Interviewer: The target is a superoxide dismutase copper/zinc binding domain-containing protein from a viral metagenome.

Target sequence: MIQAVAVFSGETVKGEVTFSQMGSDVVIVAKFSALPPGDHGFHIHKAGDLRGEGCQGACDHFTTGSTIHGGPPGSLGGEGKRHTGDLGNIKQEEEKTYTLSNLSVEDLWGRSMIVHADPDDLGLGQEEDSKTTGHSGARIGCAVIGRVDCPPKVGGSRKKRASRKKKCCKH

Starting minibinder: PSAADIRLYYRLRDQLQAVSKKARKVKAKLDALAKKGLSNSARAKRLQKLKAKYDRQMSRYLSEVEKYPVQ

Folding the sequences together gives this model.
């Protein structure tokens, strides 16, 4: 079911984003156990190259159509347009689910998820970068969208001294 | 969407734009103080509280505008 995952493992930005194919759609589930207070812009970026200051190598917001920044799926911003990767805002402990239509999870492998310092204005602001980035500010968390092939085991072994089991995927 | 929903959506957009402008001005003042090493000054703390007020207003408007797609 889950075919991709992006893992944020920092102390100030910690969370997990999962990606599942549901017919012709991608279902994304995101939850952050650590984020600074308030709203944070949350987007899929074109590349998974996290080199450079502020993950500059991740390039712009991912899109399969419009190059104008907007809100998350179902909310299009002021001009009815959005990048495919525009996911609006997320807060600490908020579990969000998104559906991206007419997309394959395979098209997302190797790209990145990025969490921003500031709120995404959904393209409705009057800032110079409202129509490009939603005036979301610095990139404070960056994670590659990794392919899932060997999902980790769910649940634990009993506390017995019989023998040690090998894990699902050898380390 | 109804004509009333469309009017409310554009009012929320205008309110968001107004509070975003105020927040930007406060952030610029905070950035200037930070460059002077004054991030812990009484003035910076007052401006931080004002910024937090505007950020809460922005968060409310953003949440509401997402309920009213304009299609």
């Amino acid at each position: 079911m889950i075919q991709a995952v992006a893992v944020f493992s920092g102390e100030t930005v910690k969370g997990e984003v999962t990606f599942s194919q549901m017919g012709s759609d991608v279902v994304i589930v995101a939850k952050f156990s650590a984020l600074p207070p308030g709203d944070h812009g949350f987007h899929i970026h074109k590349a998974g190259d996290l080199r450079g200051e502020g993950c500059q190598g991740a390039c712009d917001h991912f899109t399969t159509g419009s190059t104008i920044h907007g809100g998350p799926p179902g909310s299009l911003g002021g001009e009815g347009k959005r990048h495919t990767g525009d996911l609006g805002n997320i807060k600490q402990e908020e579990e969000k689910t998104y559906t991206l239509s007419n997309l394959s999870v395979e098209d997302l492998w190797g790209r990145s998820m990025i969490v921003h310092a500031d709120p995404d204005d959904l393209g409705l602001g009057q800032e110079e970068d409202s129509k490009t980035t939603g005036h979301s500010g610095a990139r404070i968390g960056c994670a590659v969208i990794g392919r899932v092939d060997c999902p980790p085991k769910v649940g634990g072994s009993r506390k017995k001294r019989a023998s040690r089991k090998k894990k699902c995927c050898k380390h | 969407p109804s004509a009333a929903d469309i009017r409310l959506y554009y009012r929320l957009r205008d309110q968001l734009q107004a509070v975003s402008k105020k927040a930007r001005k406060v952030k610029a003042k905070l950035d200037a103080l930070a460059k002077k090493g004054l991030s812990n000054s009484a003035r910076a703390k007052r401006l931080q509280k004002l910024k937090a007020k505007y950020d809460r207003q922005m968060s409310r408007y953003l949440s509401e505008v997402e309920k009213y797609p304009v299609q």

Designer: Every structure here is computed, so each effect on binding is a prediction rather than a measurement.

Interviewer: The first binder mutant is Leu8→Lys/Gln17→Tyr/Gln71→Asn. How does it fare?

Designer: Leu8 and Gln17 sit in the first helix and Gln71 at the tail, with no contacts to assign because the model cannot place the start reliably. Predicted affinity decreases. The mutant's placement is also uncertain, so contacts offer no explanation. The start remains the incumbent.

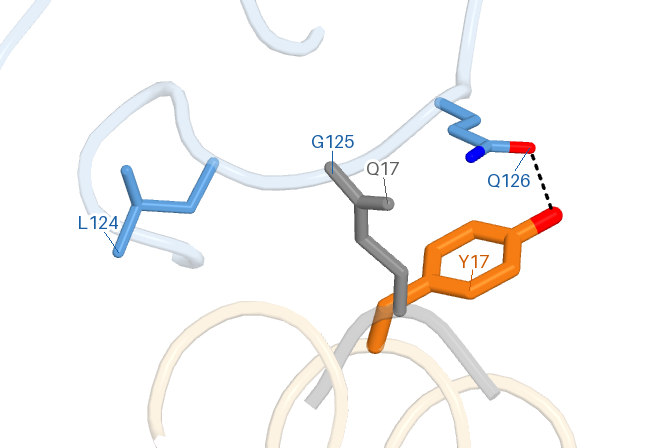
Gln17→Tyr near target Leu124, Gly125 and Gln126, with the old side chain gray, the new one orange and target residues blue. Dashes in these pictures mark polar contacts in a single prediction; the text goes by what most predictions agree on, which may be fewer bonds.

Interviewer: What about Arg24→Tyr/Leu62→Arg/Val65→Thr?

Designer: Arg24 is in the binder's first helix, Leu62 and Val65 in its second, all without assignable partners. By the model, this mutant is less likely to bind. It still finds no dependable position. Making two hydrophobic side chains more polar may remove useful packing surface, but no swap is isolated.

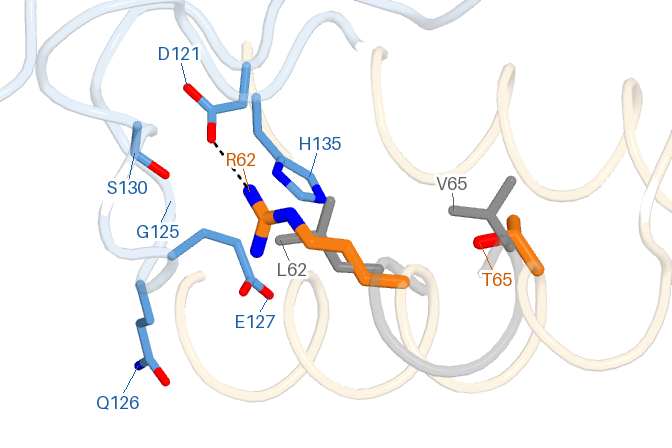
Leu62→Arg/Val65→Thr, with target residues including Asp121, Gln126 and Glu127.

Interviewer: And Tyr68→Leu/Pro69→Ala/Val70→Glu?

Designer: These residues end the binder's second helix, again with no known contacts. Predicted affinity increases greatly, and this mutant becomes the incumbent. The binder now docks with its Leu68 against target Leu76, its Ala69 against target Ser75, and its Glu70 grazing target Gly74. Replacing proline, which lacks a backbone hydrogen-bond donor, may steady the helix against this target loop, though the three swaps share the credit.

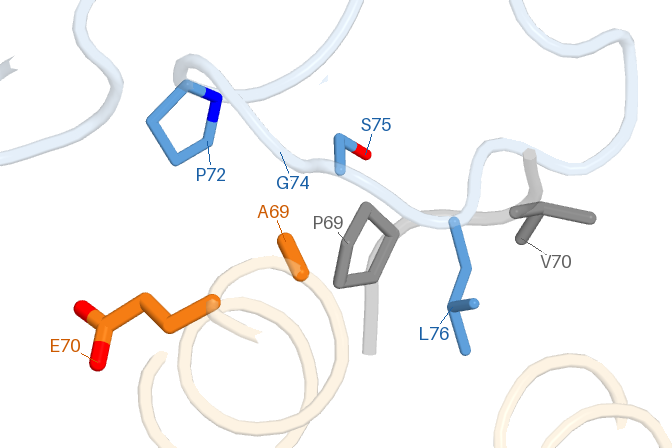
Pro69→Ala/Val70→Glu beside target Pro72, Gly74, Ser75 and Leu76.

Interviewer: What does Glu70→Ala do from there?

Designer: The glutamate only brushes target Gly74. With alanine, predicted affinity increases, and the swap is carried forward. Binder Ala70 makes no lasting contact, but binder Tyr9 gains a hydrogen bond to the backbone of target Gly77. The benefit is probably indirect, perhaps from alanine's preference for helices.

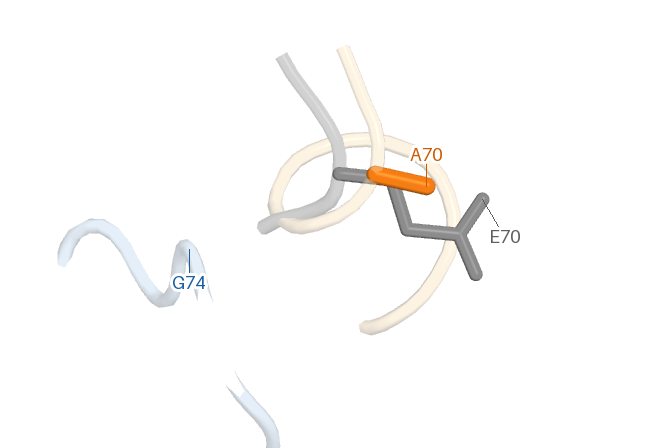
Glu70→Ala near target Gly74.

Interviewer: How does Ser20→Asn/Leu62→His/Leu68→Ile compare?

Designer: Binder Ser20, in the first helix, skims target Glu127. Binder Leu62 rests against target Asp121 and Leu122, and binder Leu68 against target Leu76. The model makes this mutant far less likely to bind. The binder shifts: its Asn20 hydrogen-bonds to the target's Gly74 backbone, while its His62 and Ile68 meet target Thr97 and Met22, respectively. Disturbed leucine packing is a plausible cause, though the swaps cannot be separated.

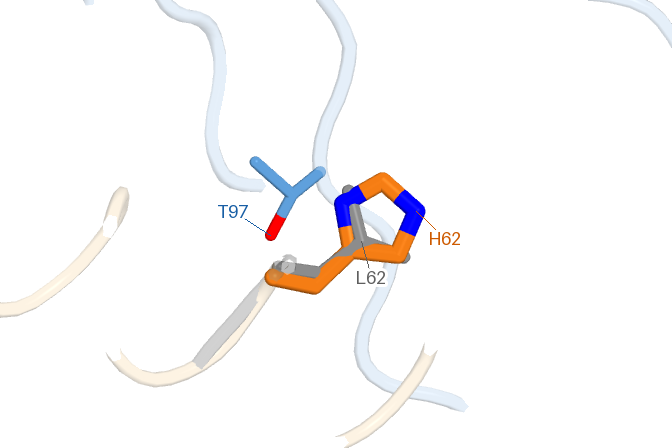
Leu62→His with target Thr97.

Interviewer: What happens with Gln17→Gly?

Designer: This first-helix glutamine lies against target Gln126 and hydrogen-bonds both to it and to the backbone of target Leu124. Predicted affinity decreases sharply. Glycine holds no steady contact, and the binder sits differently. It probably pays twice, losing an amide that reaches the target loop and gaining a residue that loosens helices.

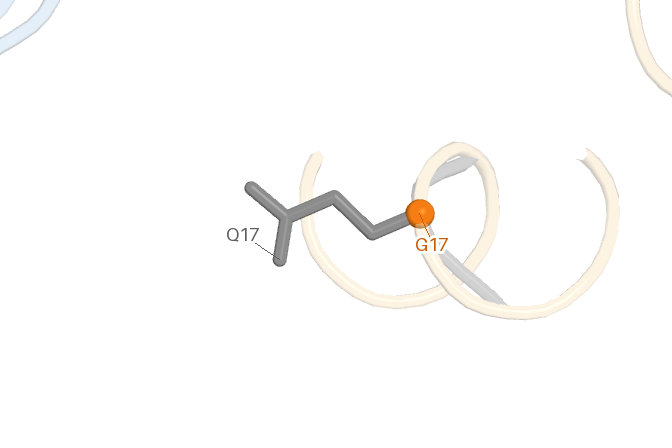
Gln17→Gly, with no target residue close enough to draw.

Interviewer: Take Arg13→Ala/Arg24→Lys/Ala69→Ser. What is predicted?

Designer: Binder Arg13 leans on target Leu124, binder Arg24 forms a salt bridge with target Glu127, and binder Ala69 nestles against target Gly74 and Ser75. There is a large decrease in predicted affinity, and no reliable docking remains. Lysine keeps the positive charge, so lost packing at position 13 or a hydroxyl at 69 seems the likelier cause, but neither is isolated.

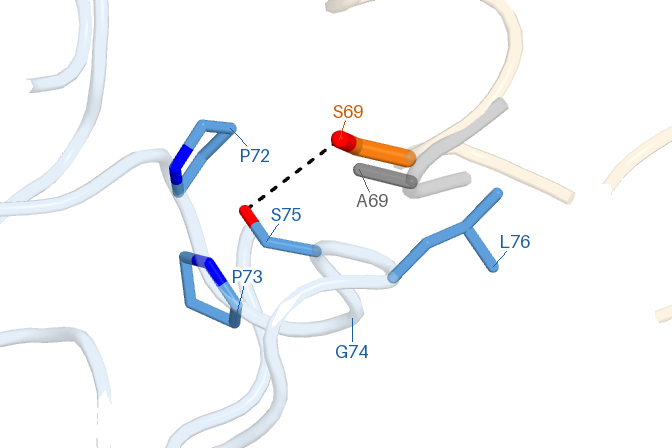
Ala69→Ser beside the target stretch from Pro72 to Leu76.

Interviewer: And Glu66→Asn?

Designer: From the binder's second helix, Glu66 touches target Pro72, hydrogen-bonds to both backbone and side chain of target Asn89, and forms a salt bridge with target Lys96. The mutant is less likely to bind, by the model. The binder relocates, with its Asn66 against target Val29 and hydrogen-bonded to target Glu95 and Thr97. Shorter and uncharged, asparagine presumably cannot sustain the original network.

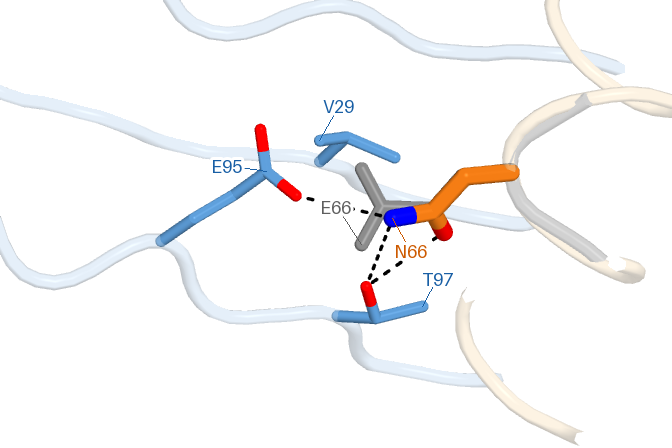
Glu66→Asn with target Val29, Glu95 and Thr97.

Interviewer: What comes of Leu16→Lys?

Designer: Binder Leu16, in the first helix, presses against target Leu124. Predicted affinity decreases. The lysine finds no stable partner, and the docking changes. A charged tip is probably a poor match for the target's hydrophobic leucine.

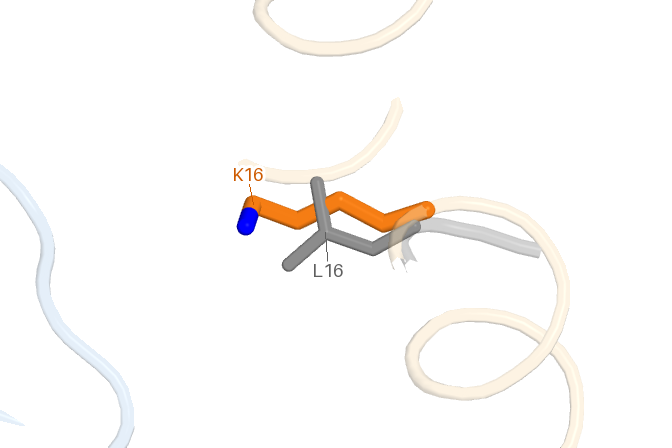
Leu16→Lys, with no target residue within drawing distance.

Interviewer: How about Ala69→Leu?

Designer: The alanine's methyl group sits against target Gly74 and Ser75. With leucine, the model finds binding much less likely and can no longer place the binder with confidence. Leucine suits helices, so the likelier trouble is bulk where the helix approaches the target loop.

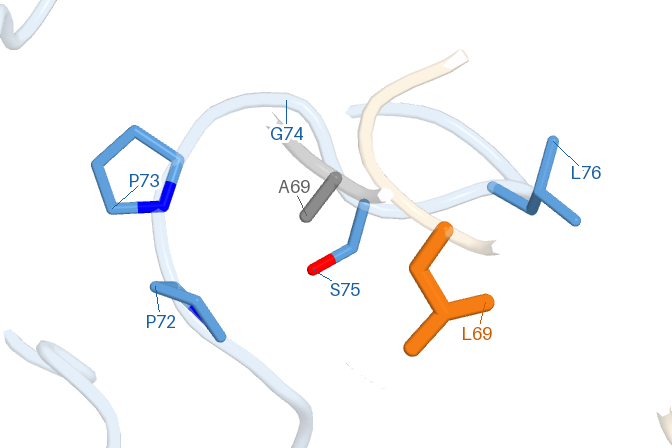
Ala69→Leu alongside target Pro72, Pro73, Gly74, Ser75 and Leu76.

Interviewer: What does the model make of Arg7→Lys/Ala32→Lys/Leu68→Ile?

Designer: Arg7 and Ala32, in the binder's first helix, have no steady partners, while its Leu68 meets target Leu76. Predicted affinity decreases steeply. Neither lysine engages the target, and the isoleucine still reaches target Leu76, but binder Tyr9 loses its packing and hydrogen bond with target Gly77. Isoleucine branches closer to the backbone and might distort the fit, yet it is not tested alone, and these contacts do not explain so large a drop.

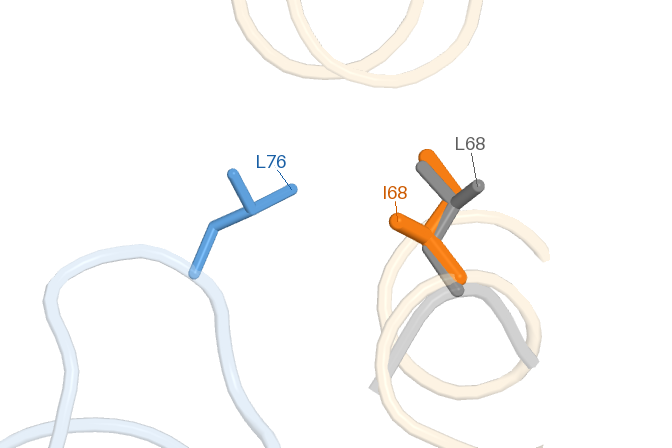
Leu68→Ile next to target Leu76.

Interviewer: And Ala69→Trp?

Designer: This again replaces the methyl group beside target Gly74 and Ser75. Binding becomes far less likely in the model, and no trustworthy placement emerges. As with leucine, the side chain probably needs more room than the loop allows.

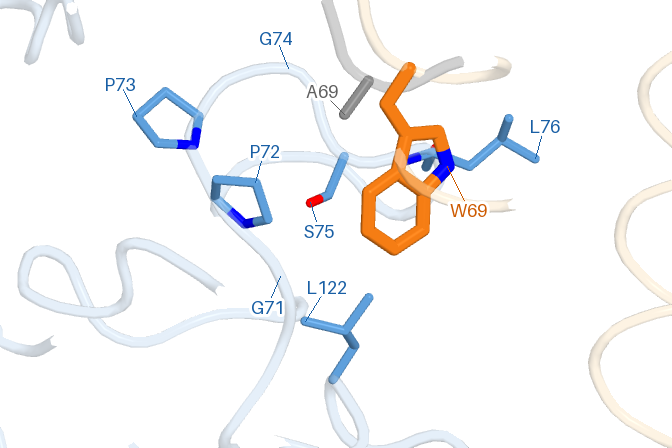
Ala69→Trp with target Gly71 through Leu76, and Leu122.

Interviewer: Where does Ser59→Tyr land?

Designer: Ser59, in the binder's second helix, hydrogen-bonds to target Asp39. Predicted affinity decreases. The binder takes another position, where the tyrosine has no persistent contact. Both side chains carry a hydroxyl, but tyrosine likely holds it too far out to meet the same carboxylate.

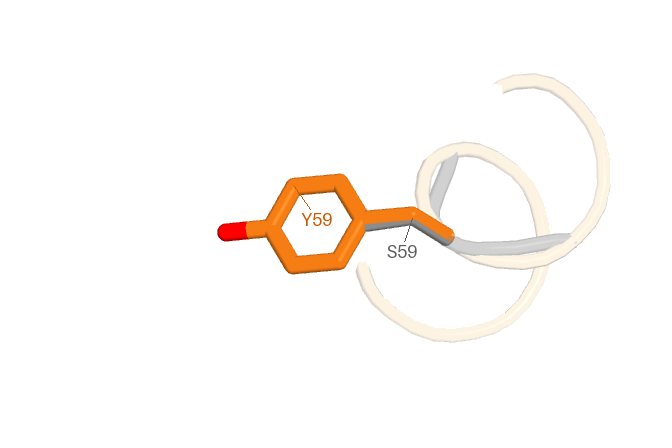
Ser59→Tyr, with no target residue near enough to show.

Interviewer: What about Tyr9→Ile?

Designer: This first-helix tyrosine lies across target Leu76, Gly77 and Leu124, and hydrogen-bonds to that glycine's backbone. By the model, the mutant is much less likely to bind, and its docking becomes uncertain. Isoleucine is hydrophobic too, but probably lacks the reach and flat surface to span the two target loops.

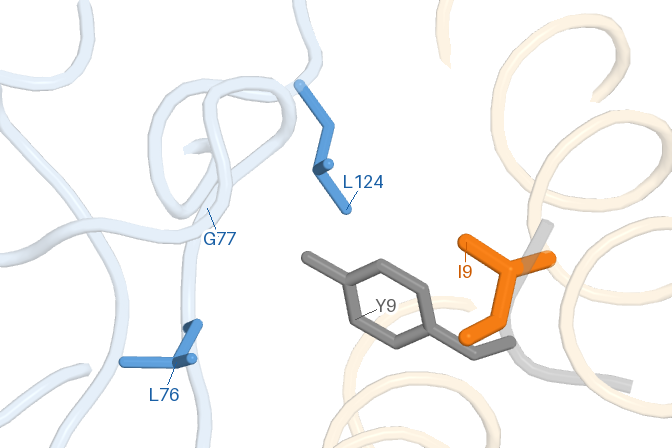
Tyr9→Ile among target Leu76, Gly77 and Leu124.

Interviewer: How does Ser59→Asn/Glu66→Tyr/Ala69→Val fare?

Designer: Along the binder's second helix, the serine bonds to target Asp39, the glutamate engages target Pro72, Asn89 and Lys96, and the alanine meets target Gly74 and Ser75. Predicted affinity decreases greatly. The binder moves, leaving its Asn59 without a steady partner. Its Tyr66 lies on target Val29, Glu95 and Thr97, hydrogen-bonding to that glutamate, and its Val69 touches target Ser20, Met22 and Val27. The new contacts apparently cannot replace the old, though no single swap can be blamed.

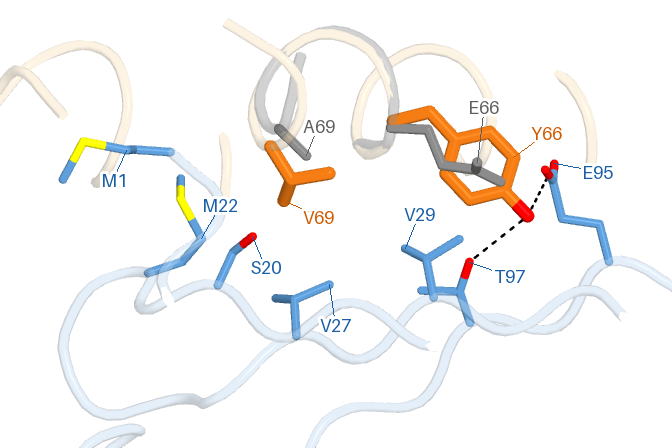
Glu66→Tyr/Ala69→Val with target residues including Met22, Val27, Val29, Glu95 and Thr97.

Interviewer: And Leu16→Tyr?

Designer: The leucine's partner is target Leu124. Predicted affinity increases, making this mutant the incumbent. Binder Tyr16 keeps that contact and extends to target Asp121 and Gly125, while binder Glu66 adds packing against target Leu122. The broad ring probably covers more of the loop while preserving the hydrophobic contact that lysine gives up. Binder Tyr9 loses its packing and hydrogen bond with target Gly77, so those appear dispensable.

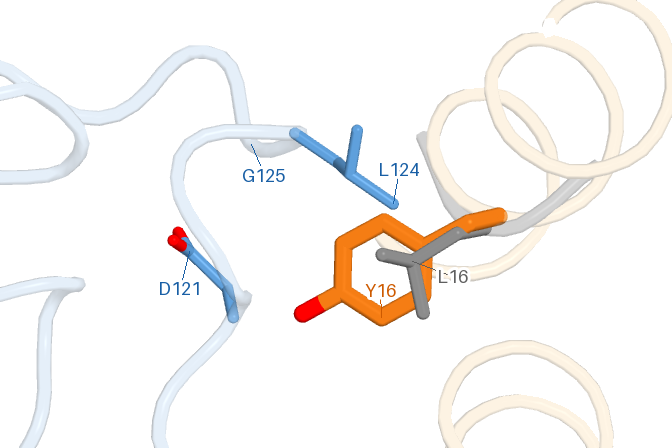
Leu16→Tyr beside target Asp121, Leu124 and Gly125.

Interviewer: What happens with Arg24→Asn?

Designer: This first-helix arginine forms a salt bridge with target Glu127. Predicted affinity is essentially unchanged, and the incumbent stays. Binder Asn24 hydrogen-bonds to the same glutamate, suggesting that a neutral polar partner can serve about as well as a charged one.

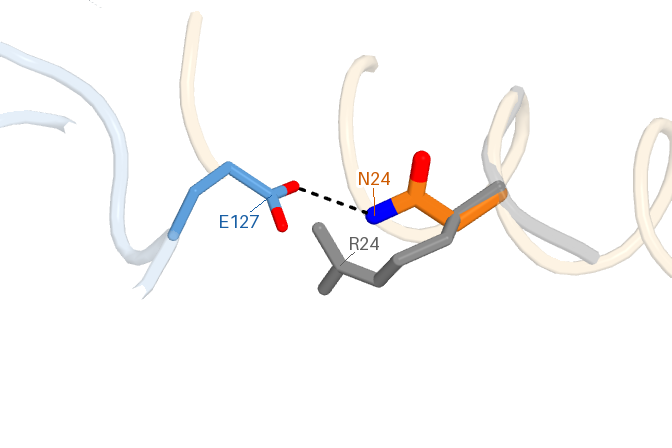
Arg24→Asn with target Glu127.

Interviewer: Which design comes out best overall?

Designer: The one carrying Leu16→Tyr/Tyr68→Leu/Pro69→Ala/Val70→Ala. By the model, it is far more likely to bind than the start, and its interface is confidently predicted.

Final sequence: PSAADIRLYYRLRDQYQAVSKKARKVKAKLDALAKKGLSNSARAKRLQKLKAKYDRQMSRYLSEVEKLAAQ

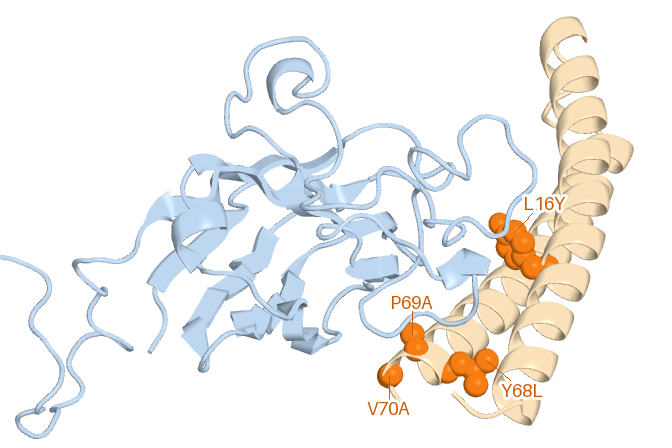
The whole final complex, with the target pale blue, the binder pale orange and side chains that differ from the start as orange spheres.

Interviewer: So what does this target want from a binder?

Designer: The predictions favor two helices covering the target loops around Leu76 and Leu124. On the binder's first helix, they favor aromatic rings at positions 9 and 16, one bridging the loops and the other spreading over target Asp121, Leu124 and Gly125. Binder Arg13, Leu62, Val65 and Leu68 add packing around target Leu76, Leu122 and Leu124, although none is tested alone. At the end of the second helix, alanine is preferred at 69, where space looks tight, and does better than glutamate at 70.

For polar contacts, the model favors side chains of matching reach: binder Gln17 for target Gln126 and the Leu124 backbone, binder Ser59 for target Asp39, and binder Glu66 for target Asn89 and Lys96. Binder position 24 accepts either arginine or asparagine opposite target Glu127.

In the binder, the predictions argue most strongly against bulk at 69, glycine at 17 and isoleucine in place of the ring at 9. They also disfavor lysine at 16, a large ring at 59 and a shorter, neutral side chain at 66.